# Shaping an antibody against a Bifidobacterium helix-turn-helix regulator

The target is a helix-turn-helix transcriptional regulator from Bifidobacterium, or possibly one domain of it: MTAATTGATTTQEWYSRAEAENYLRLKRGALGQMAYQHKGPKFKKVSYRHVLYRRADLDAWIEEQDTQWQR

The starting binder is an antibody Fv: VH: EVQLVESGGGLVKPGGSLRLSCAASGFIFLRLSMHWVRQTPEKRLEWVATISPIGKRTYFPDSVKGRFTISRDNAKNSLYLQMNSLRAEDTAVYYCARMGYVDSDGKARAMDVWGQGTTVTVSS VL: DIVMTQTPLSLSVTPGQPASISCKSSQRLLDSDGNDLLNWYLQKPGQSPQLLIYYASNRFSGVPDRFSGSGSGTDFTLKISRVEAEDVGVYYCMQDLQFPYTFGGGTKVEIK

The two are predicted to dock like this:
Amino acid sequence: MTAATTGATTTQEWYSRAEAENYLRLKRGALGQMAYQHKGPKFKKVSYRHVLYRRADLDAWIEEQDTQWQR
Amino acid sequence: EVQLVESGGGLVKPGGSLRLSCAASGFIFLRLSMHWVRQTPEKRLEWVATISPIGKRTYFPDSVKGRFTISRDNAKNSLYLQMNSLRAEDTAVYYCARMGYVDSDGKARAMDVWGQGTTVTVSS
Amino acid sequence: DIVMTQTPLSLSVTPGQPASISCKSSQRLLDSDGNDLLNWYLQKPGQSPQLLIYYASNRFSGVPDRFSGSGSGTDFTLKISRVEAEDVGVYYCMQDLQFPYTFGGGTKVEIK
Repeated sequence: MTAATTGATTTQEWYSRAEAENYLRLKRGALGQMAYQHKGPKFKKVSYRHVLYRRADLDAWIEEQDTQWQR
Repeated sequence: EVQLVESGGGLVKPGGSLRLSCAASGFIFLRLSMHWVRQTPEKRLEWVATISPIGKRTYFPDSVKGRFTISRDNAKNSLYLQMNSLRAEDTAVYYCARMGYVDSDGKARAMDVWGQGTTVTVSS
Repeated sequence: DIVMTQTPLSLSVTPGQPASISCKSSQRLLDSDGNDLLNWYLQKPGQSPQLLIYYASNRFSGVPDRFSGSGSGTDFTLKISRVEAEDVGVYYCMQDLQFPYTFGGGTKVEIK
């Protein structure tokens, strides 16, 4: 429930792949491609074709991409 | 086009507080760390705050540590600087700046885009 | 803290002539990949700073090739091969190797 309630302090804990791509401002299909390449944020496989991303893991992945001031 | 627009500057008495805002547009705000840099009346540039893309890490020089806080609202593409216990030496033009990628390979970062600045004057 | 020392404090240049600005850091600016994390900025009158050079010698997009940066370690130089009227302003070097990030004191360039 991301698009209908995203204006305020509401925090969604679990994201579908499409919701995660929108949250991260990624192109459609980018997270699936990263997962195939063994890259990208952690996810949980909940059934054959369904994965979920925890908000905390999406945030951690973004923070890890910004390594310039960690050198 | 990439833009950063600061606001919230003004005249404040010593010991007062002020909150600066920076509105970002034209780029993916949540992917980049953000900074505040101030320019004194003597035209010296001084870094005053950094915040990581999600806001989990913040950094300050000793001159403002404990008095200033930095925050961001990635849903609103906005950066903030809360300034408390203001002193005369905090008088400056305050710029926000992004830590953008400056090379085609996406490996080099620098403060490549700055706002126009907002003026803070701390005076009796 | 890394102290950044710029010389000269000001420069008055005949149009078309070269200009050279020195920046010295109190310690080496090399990161783990061997890059010198030294940037050059120009602040034109009435404007905010704009990036000219990153990694000591790389021109930022859109910066004319009359600007060049050189040096390594602790000694860095910005050169303008032929100064033009739009090059007037204050030039700053800056290190972003480590917190606190620090700037040089600035070099004012004028046309005479």

HC and LC mark its heavy and light chains, each numbered sequentially. The target site combines helical residues, including acidic D59 and E63, hydrophobic L24 and I62, polar Q68 and aromatic W69, with loop residues such as R25, D66 and R71. Every statement about binding here, structures and outcomes alike, rests on computation rather than experiment.

## Round 1: HC P53E and HC Y101H

This pair is predicted to bind worse than the starting design. HC P53, in CDR-H2, rests against target I62 and D66, while HC Y101 only grazes target Q65. The variant cannot be placed reliably, but a glutamate near acidic D66 is a plausible liability.

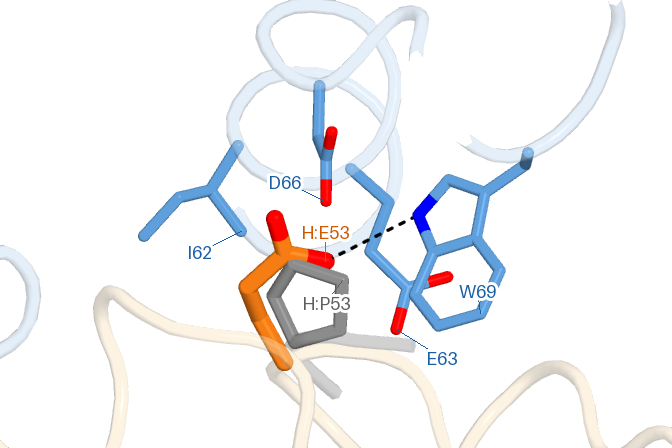
HC P53E is shown with the old side chain gray, the new one orange, and target I62, E63, D66 and W69 blue. These views use one predicted model apiece and draw its polar contacts as dashes; only those that persist from model to model count as bonds in the text.

## Round 2: HC L30E and HC R109Y

Predicted binding becomes far worse. HC L30, in CDR-H1, lies against target R25 and I62, and HC R109, in CDR-H3, forms a salt bridge with target D66. No dependable structure emerges, so adding charge beside I62 and removing D66's charged partner both remain suspects.

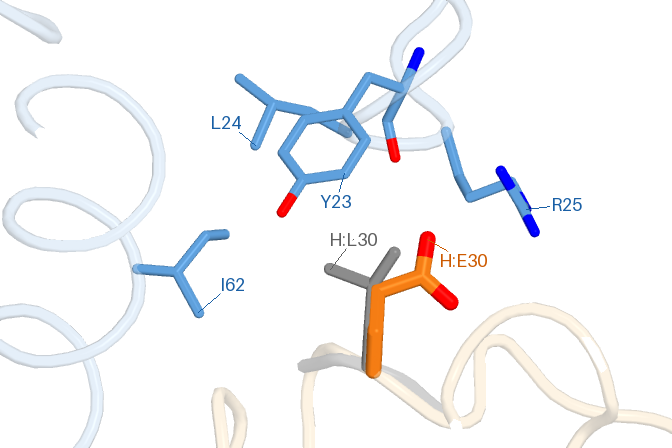
HC L30E is overlaid on the earlier pose, beside target Y23, L24, R25 and I62.

## Round 3: HC L30V and HC S33K

The variant is predicted to bind worse, leaving the starting design as the running best. Valine shortens the side chain that reaches target R25 and I62, while lysine replaces a small serine lying against target W69. Lost reach or crowding could be responsible, though the new geometry is uncertain.

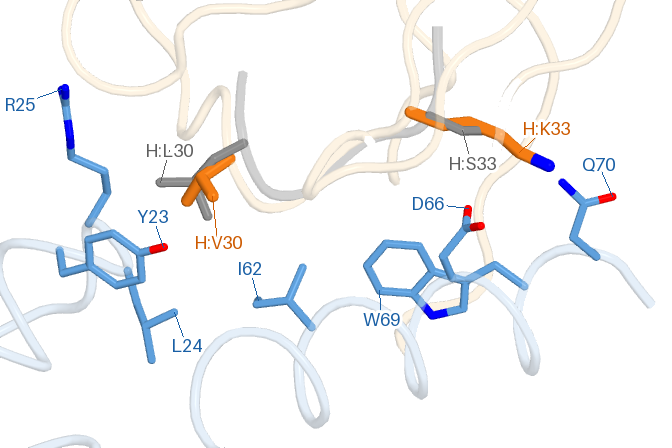
HC L30V and HC S33K appear with target Y23, L24, R25, I62, D66, W69 and Q70.

## Round 4: HC T50L and HC M99N

Together these are predicted to bind better, and both carry forward. HC T50, in CDR-H2, has no consistent partner, whereas leucine reaches target Q68 and W69. In CDR-H3, asparagine trades methionine's packing against Q68 for hydrogen bonds to target D66 and Q68.

Added nonpolar surface beside the tryptophan and an amide among polar groups may both help. They apparently outweigh two losses: HC P53's contact with target D66 and LC D96's salt bridge to target R71.

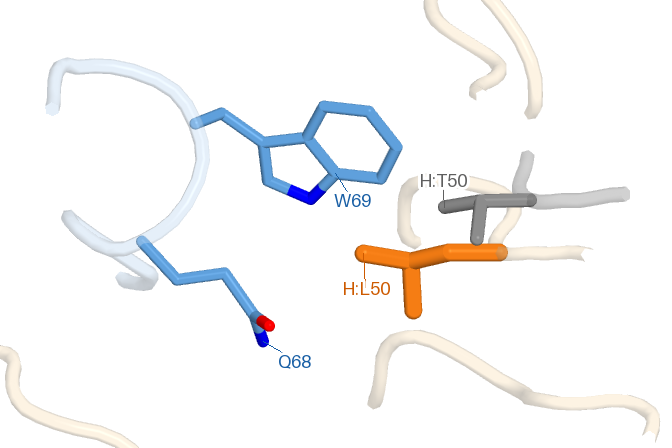
HC T50L is drawn beside target Q68 and W69.

## Round 5: HC P53H and LC L97D

Against the new running best, this design is predicted to bind far worse. HC P53 still meets target I62, and LC L97, in CDR-L3, only brushes target R71. Proline restricts its backbone, so replacing it may unsettle CDR-H2, but there is no trustworthy structure to check.

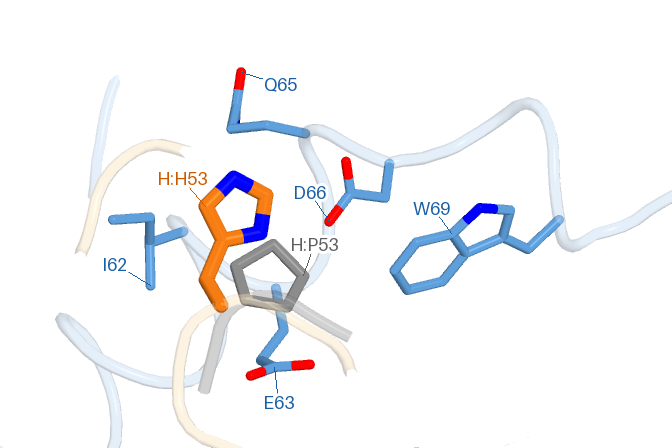
HC P53H appears among target I62, E63, Q65, D66 and W69.

## Round 6: HC R31F and HC K56R

The prediction is worse binding. HC R31, in CDR-H1, hydrogen-bonds to the backbone of target L24 and R25. Phenylalanine cannot donate those bonds and instead leans on target L24, W61 and I62, which may be a poor exchange. HC position 56 only skims the surface around target D59 and E63, whether lysine or arginine.

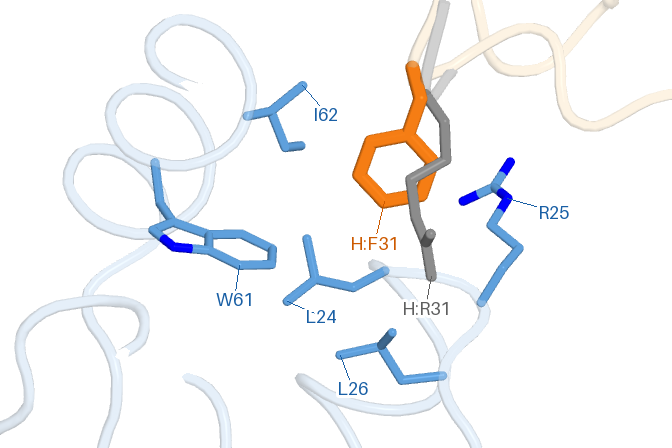
HC R31F is shown with target L24, R25, L26, W61 and I62.

## Round 7: HC R57W and HC G106L

These changes are predicted to make binding far worse. HC R57, in CDR-H2, lies against target W69, while HC G106, in CDR-H3, has no regular target contact. The variant's placement is unresolved. Tryptophan may be too bulky, or the loop may need glycine's flexibility.

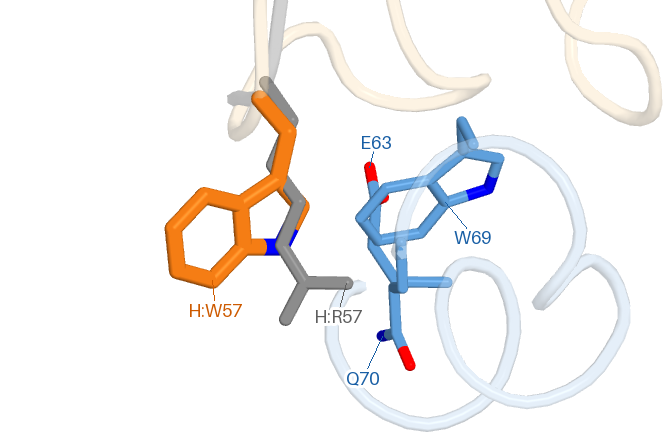
HC R57W is drawn with target E63, W69 and Q70.

## Round 8: HC L50T and HC N99A

Far worse binding is predicted. Restoring threonine removes the leucine that covers target Q68 and W69, and alanine cannot reproduce asparagine's hydrogen bonds to target D66 and Q68. Although the new contacts are unknown, this supports the value of the round 4 pair without separating its members.

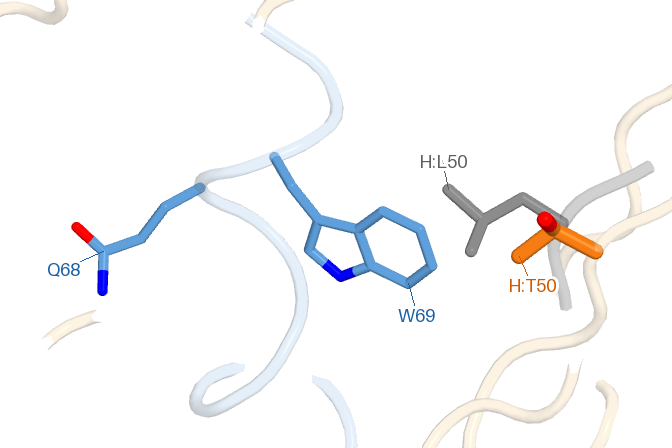
HC L50T appears next to target Q68 and W69.

## Round 9: HC L50D and LC L97H

This combination is predicted to bind far worse. Aspartate puts a charge where leucine meets target Q68 and W69, and burying an unpaired charge is generally costly. That explanation is tentative, because the complex is poorly defined and the LC residue grazing target R71 also changes.

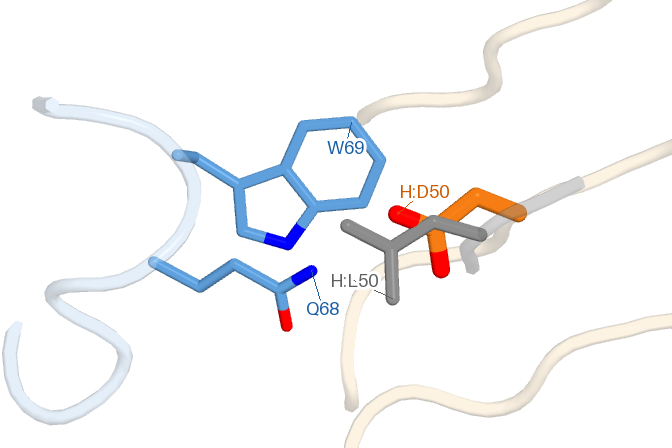
HC L50D is shown alongside target Q68 and W69.

## Round 10: HC I54M and LC L37Y

The design is predicted to bind better and becomes the running best. In CDR-H2, methionine keeps isoleucine's contacts with target D59, I62 and E63, including the backbone hydrogen bond to E63, and its longer, flexible side chain also reaches target Y23. In CDR-L1, tyrosine turns a glancing contact with target R71 into packing and a hydrogen bond, as suits a ring bearing a hydroxyl.

Nearby, HC K56 gains packing and a salt bridge with target D59, and HC L30 shifts from target I62 to L24. Either change, or both, could drive the gain.

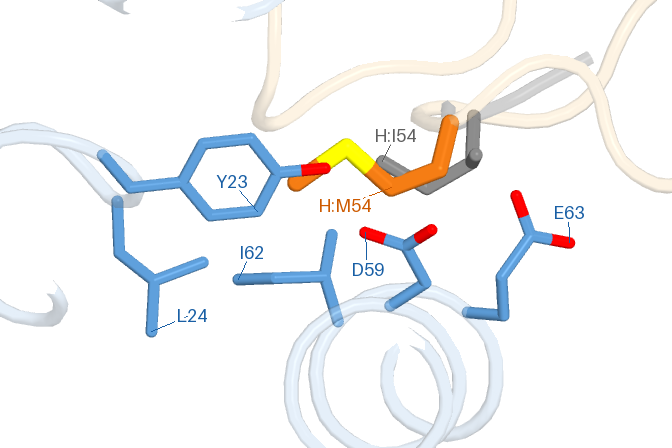
HC I54M appears with target Y23, L24, D59, I62 and E63.

## Round 11: HC L30W and HC G55A

Here the antibody is predicted to bind far worse. HC L30 fits against target L24 and R25, and the backbone of HC G55 hydrogen-bonds to target E63. Both replacements add bulk, which might crowd the site or strain CDR-H2, but no reliable arrangement shows which.

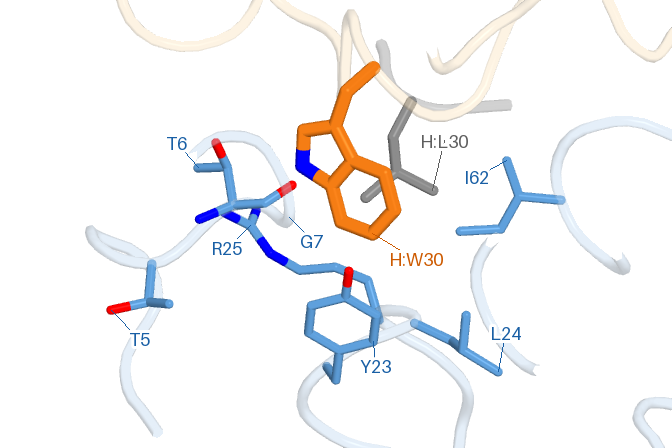
HC L30W is drawn with target T5, T6, G7, Y23, L24, R25 and I62.

## Round 12: HC K56E and LC F99Y

Binding is predicted to be far worse. Glutamate contacts target E63 and makes a backbone hydrogen bond to it, but the salt bridge to target D59 gives way to a negative charge near both acids. Repulsion is a likely cost.

In CDR-L3, tyrosine fails to keep phenylalanine's contact with target W69. HC L50 also loses target Q68, and LC L97 loses a backbone hydrogen bond to target R71.

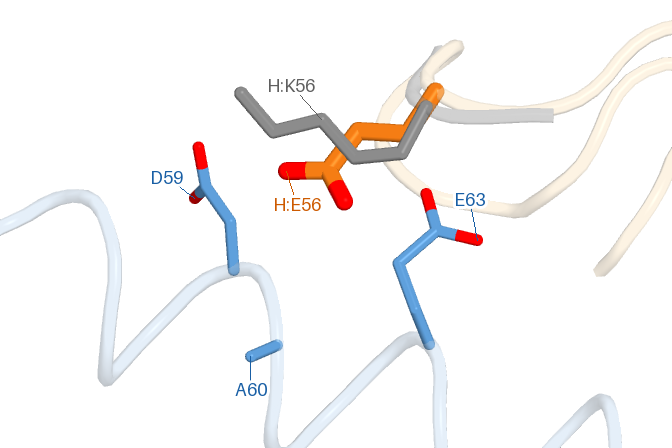
HC K56E is shown near target D59, A60 and E63.

## Round 13: HC P53S and HC R57N

The pair is predicted to bind far worse. Serine exchanges proline's contact with target I62 for packing and a backbone hydrogen bond with target D66. Asparagine still touches target W69 but lacks the hydrogen bond arginine now makes to its backbone, and HC S33 loses its own bond to W69. The gains, including a backbone hydrogen bond from HC K56 to target E63, seem not to compensate.

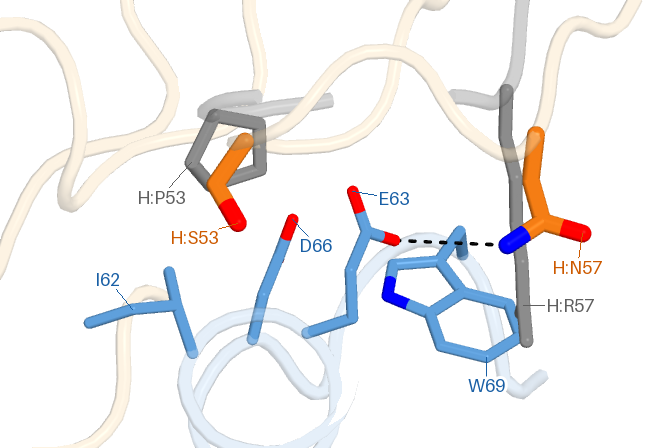
HC P53S and HC R57N appear with target I62, E63, D66 and W69.

## Round 14: HC I28L and HC S33L

With both leucines, predicted binding is far worse. HC I28, in CDR-H1, rests on target R25, and HC S33 hydrogen-bonds to target D66 and W69. The variant has no convincing placement, but the setbacks with leucine here and lysine earlier suggest that HC position 33 needs a small polar residue.

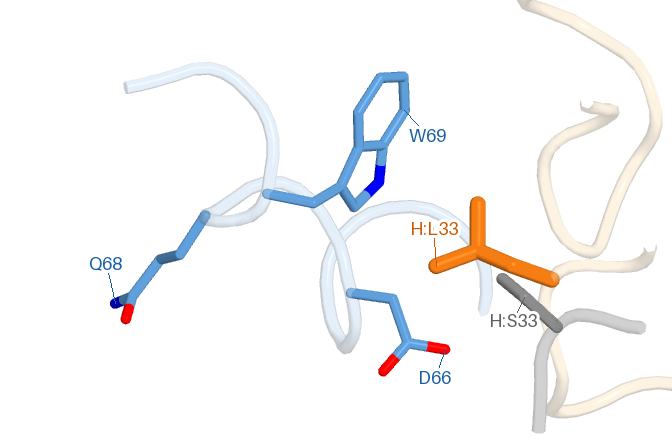
HC S33L is drawn beside target D66, Q68 and W69.

## Round 15: HC R57K and HC Y59L

This variant is predicted to bind better, so both changes join the running best. The two CDR-H2 positions touch target W69 before and after. Arginine's hydrogen bond to the W69 backbone disappears, as do HC N99's bond to target Q68 and LC F99's contact with W69. The contacts do not explain this improvement.

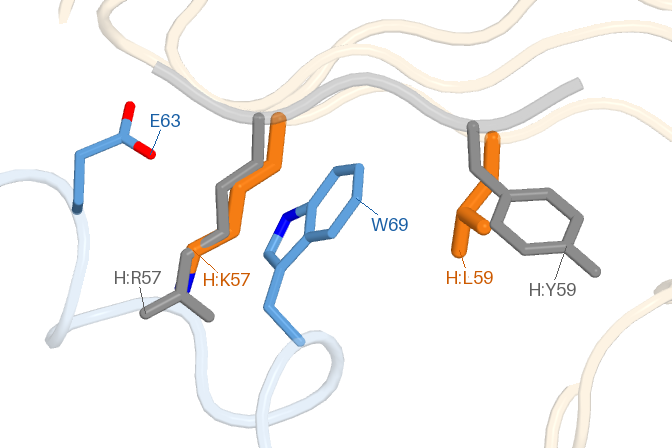
HC R57K and HC Y59L are shown with target E63 and W69.

## Round 16: HC S52L and HC R109N

The result is far worse predicted binding. HC S52, in CDR-H2, hydrogen-bonds to target E63 and touches target W69, while HC R109 pairs with target D66 and bonds to the backbone of target Q65. Leucine lacks the hydroxyl and asparagine the charge, so either could matter, though the resulting structure is uncertain.

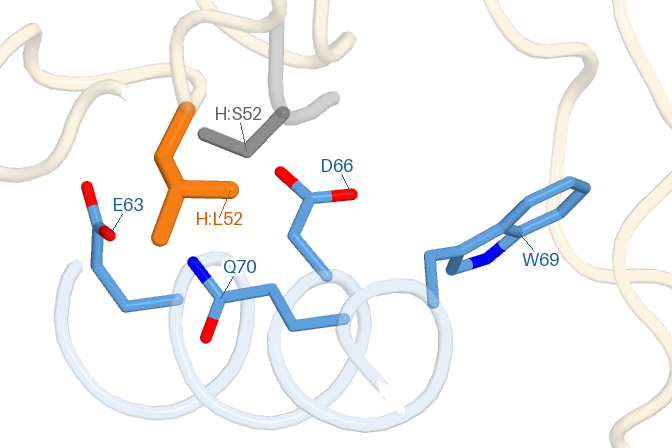
HC S52L appears among target E63, D66, W69 and Q70.

## Round 17: HC S52T and HC K56S

This design is predicted to bind far worse, and the running best stands. Threonine retains a hydroxyl but adds a methyl group near target E63 and W69, while serine cannot replace lysine's salt bridge to target D59. Without a dependable structure, crowding and lost charge pairing are both possible causes.

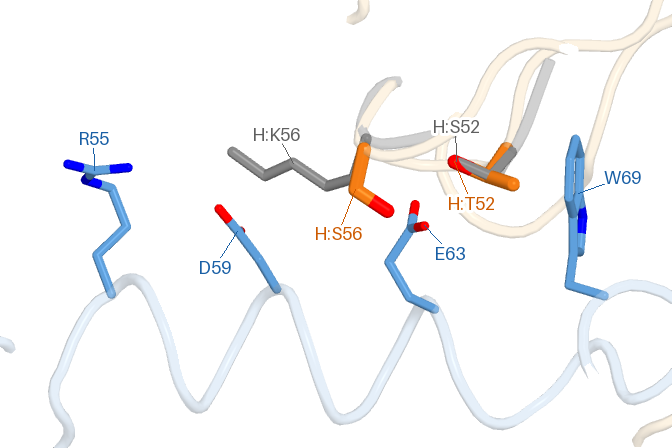
HC K56S and HC S52T are overlaid on the earlier pose, with target R55, D59, E63 and W69.

## What this target wants from a binder

The best design overall comes from round 15: VH: EVQLVESGGGLVKPGGSLRLSCAASGFIFLRLSMHWVRQTPEKRLEWVALISPMGKKTLFPDSVKGRFTISRDNAKNSLYLQMNSLRAEDTAVYYCARNGYVDSDGKARAMDVWGQGTTVTVSS VL: DIVMTQTPLSLSVTPGQPASISCKSSQRLLDSDGNDYLNWYLQKPGQSPQLLIYYASNRFSGVPDRFSGSGSGTDFTLKISRVEAEDVGVYYCMQDLQFPYTFGGGTKVEIK

It carries HC T50L, I54M, R57K, Y59L and M99N, plus LC L37Y. It is predicted to bind far better than the start, with moderate confidence in the modelled interface.

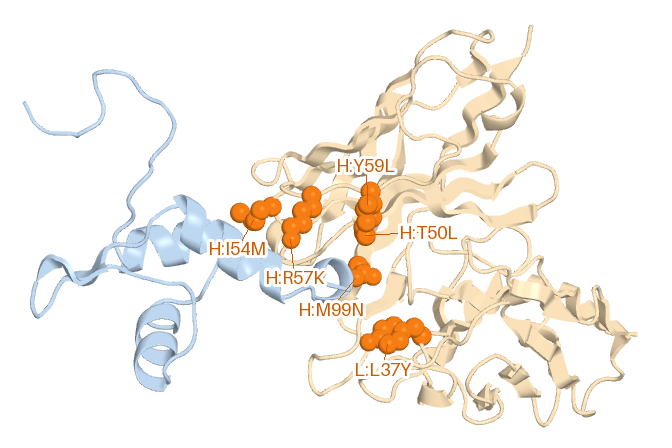
The final complex shows the target in pale blue and the binder in pale orange, with side chains that differ from the start as orange spheres.

The predictions favor positive partners for the target's acids: HC K56 for D59 and HC R109 for D66. They favor nonpolar packing around target W69, from HC L50, HC L59 and the long side chain of HC K57, and around target I62, from HC P53 and M54.

Small hydroxyl side chains suit HC positions 33 and 52, which between them bond to target D66, W69 and E63. At target L24 and R25, the preferred arrangement is aliphatic HC I28 and L30 beside the hydrogen-bond donor HC R31. At target R71, LC Y37 supplies both a ring and a hydroxyl.

The predictions discourage acidic residues facing the acidic patch, charge at HC position 50, extra bulk at HC positions 33 and 52, and replacing HC L30 or P53. Because every change is tested with another, these preferences for single positions remain inferences.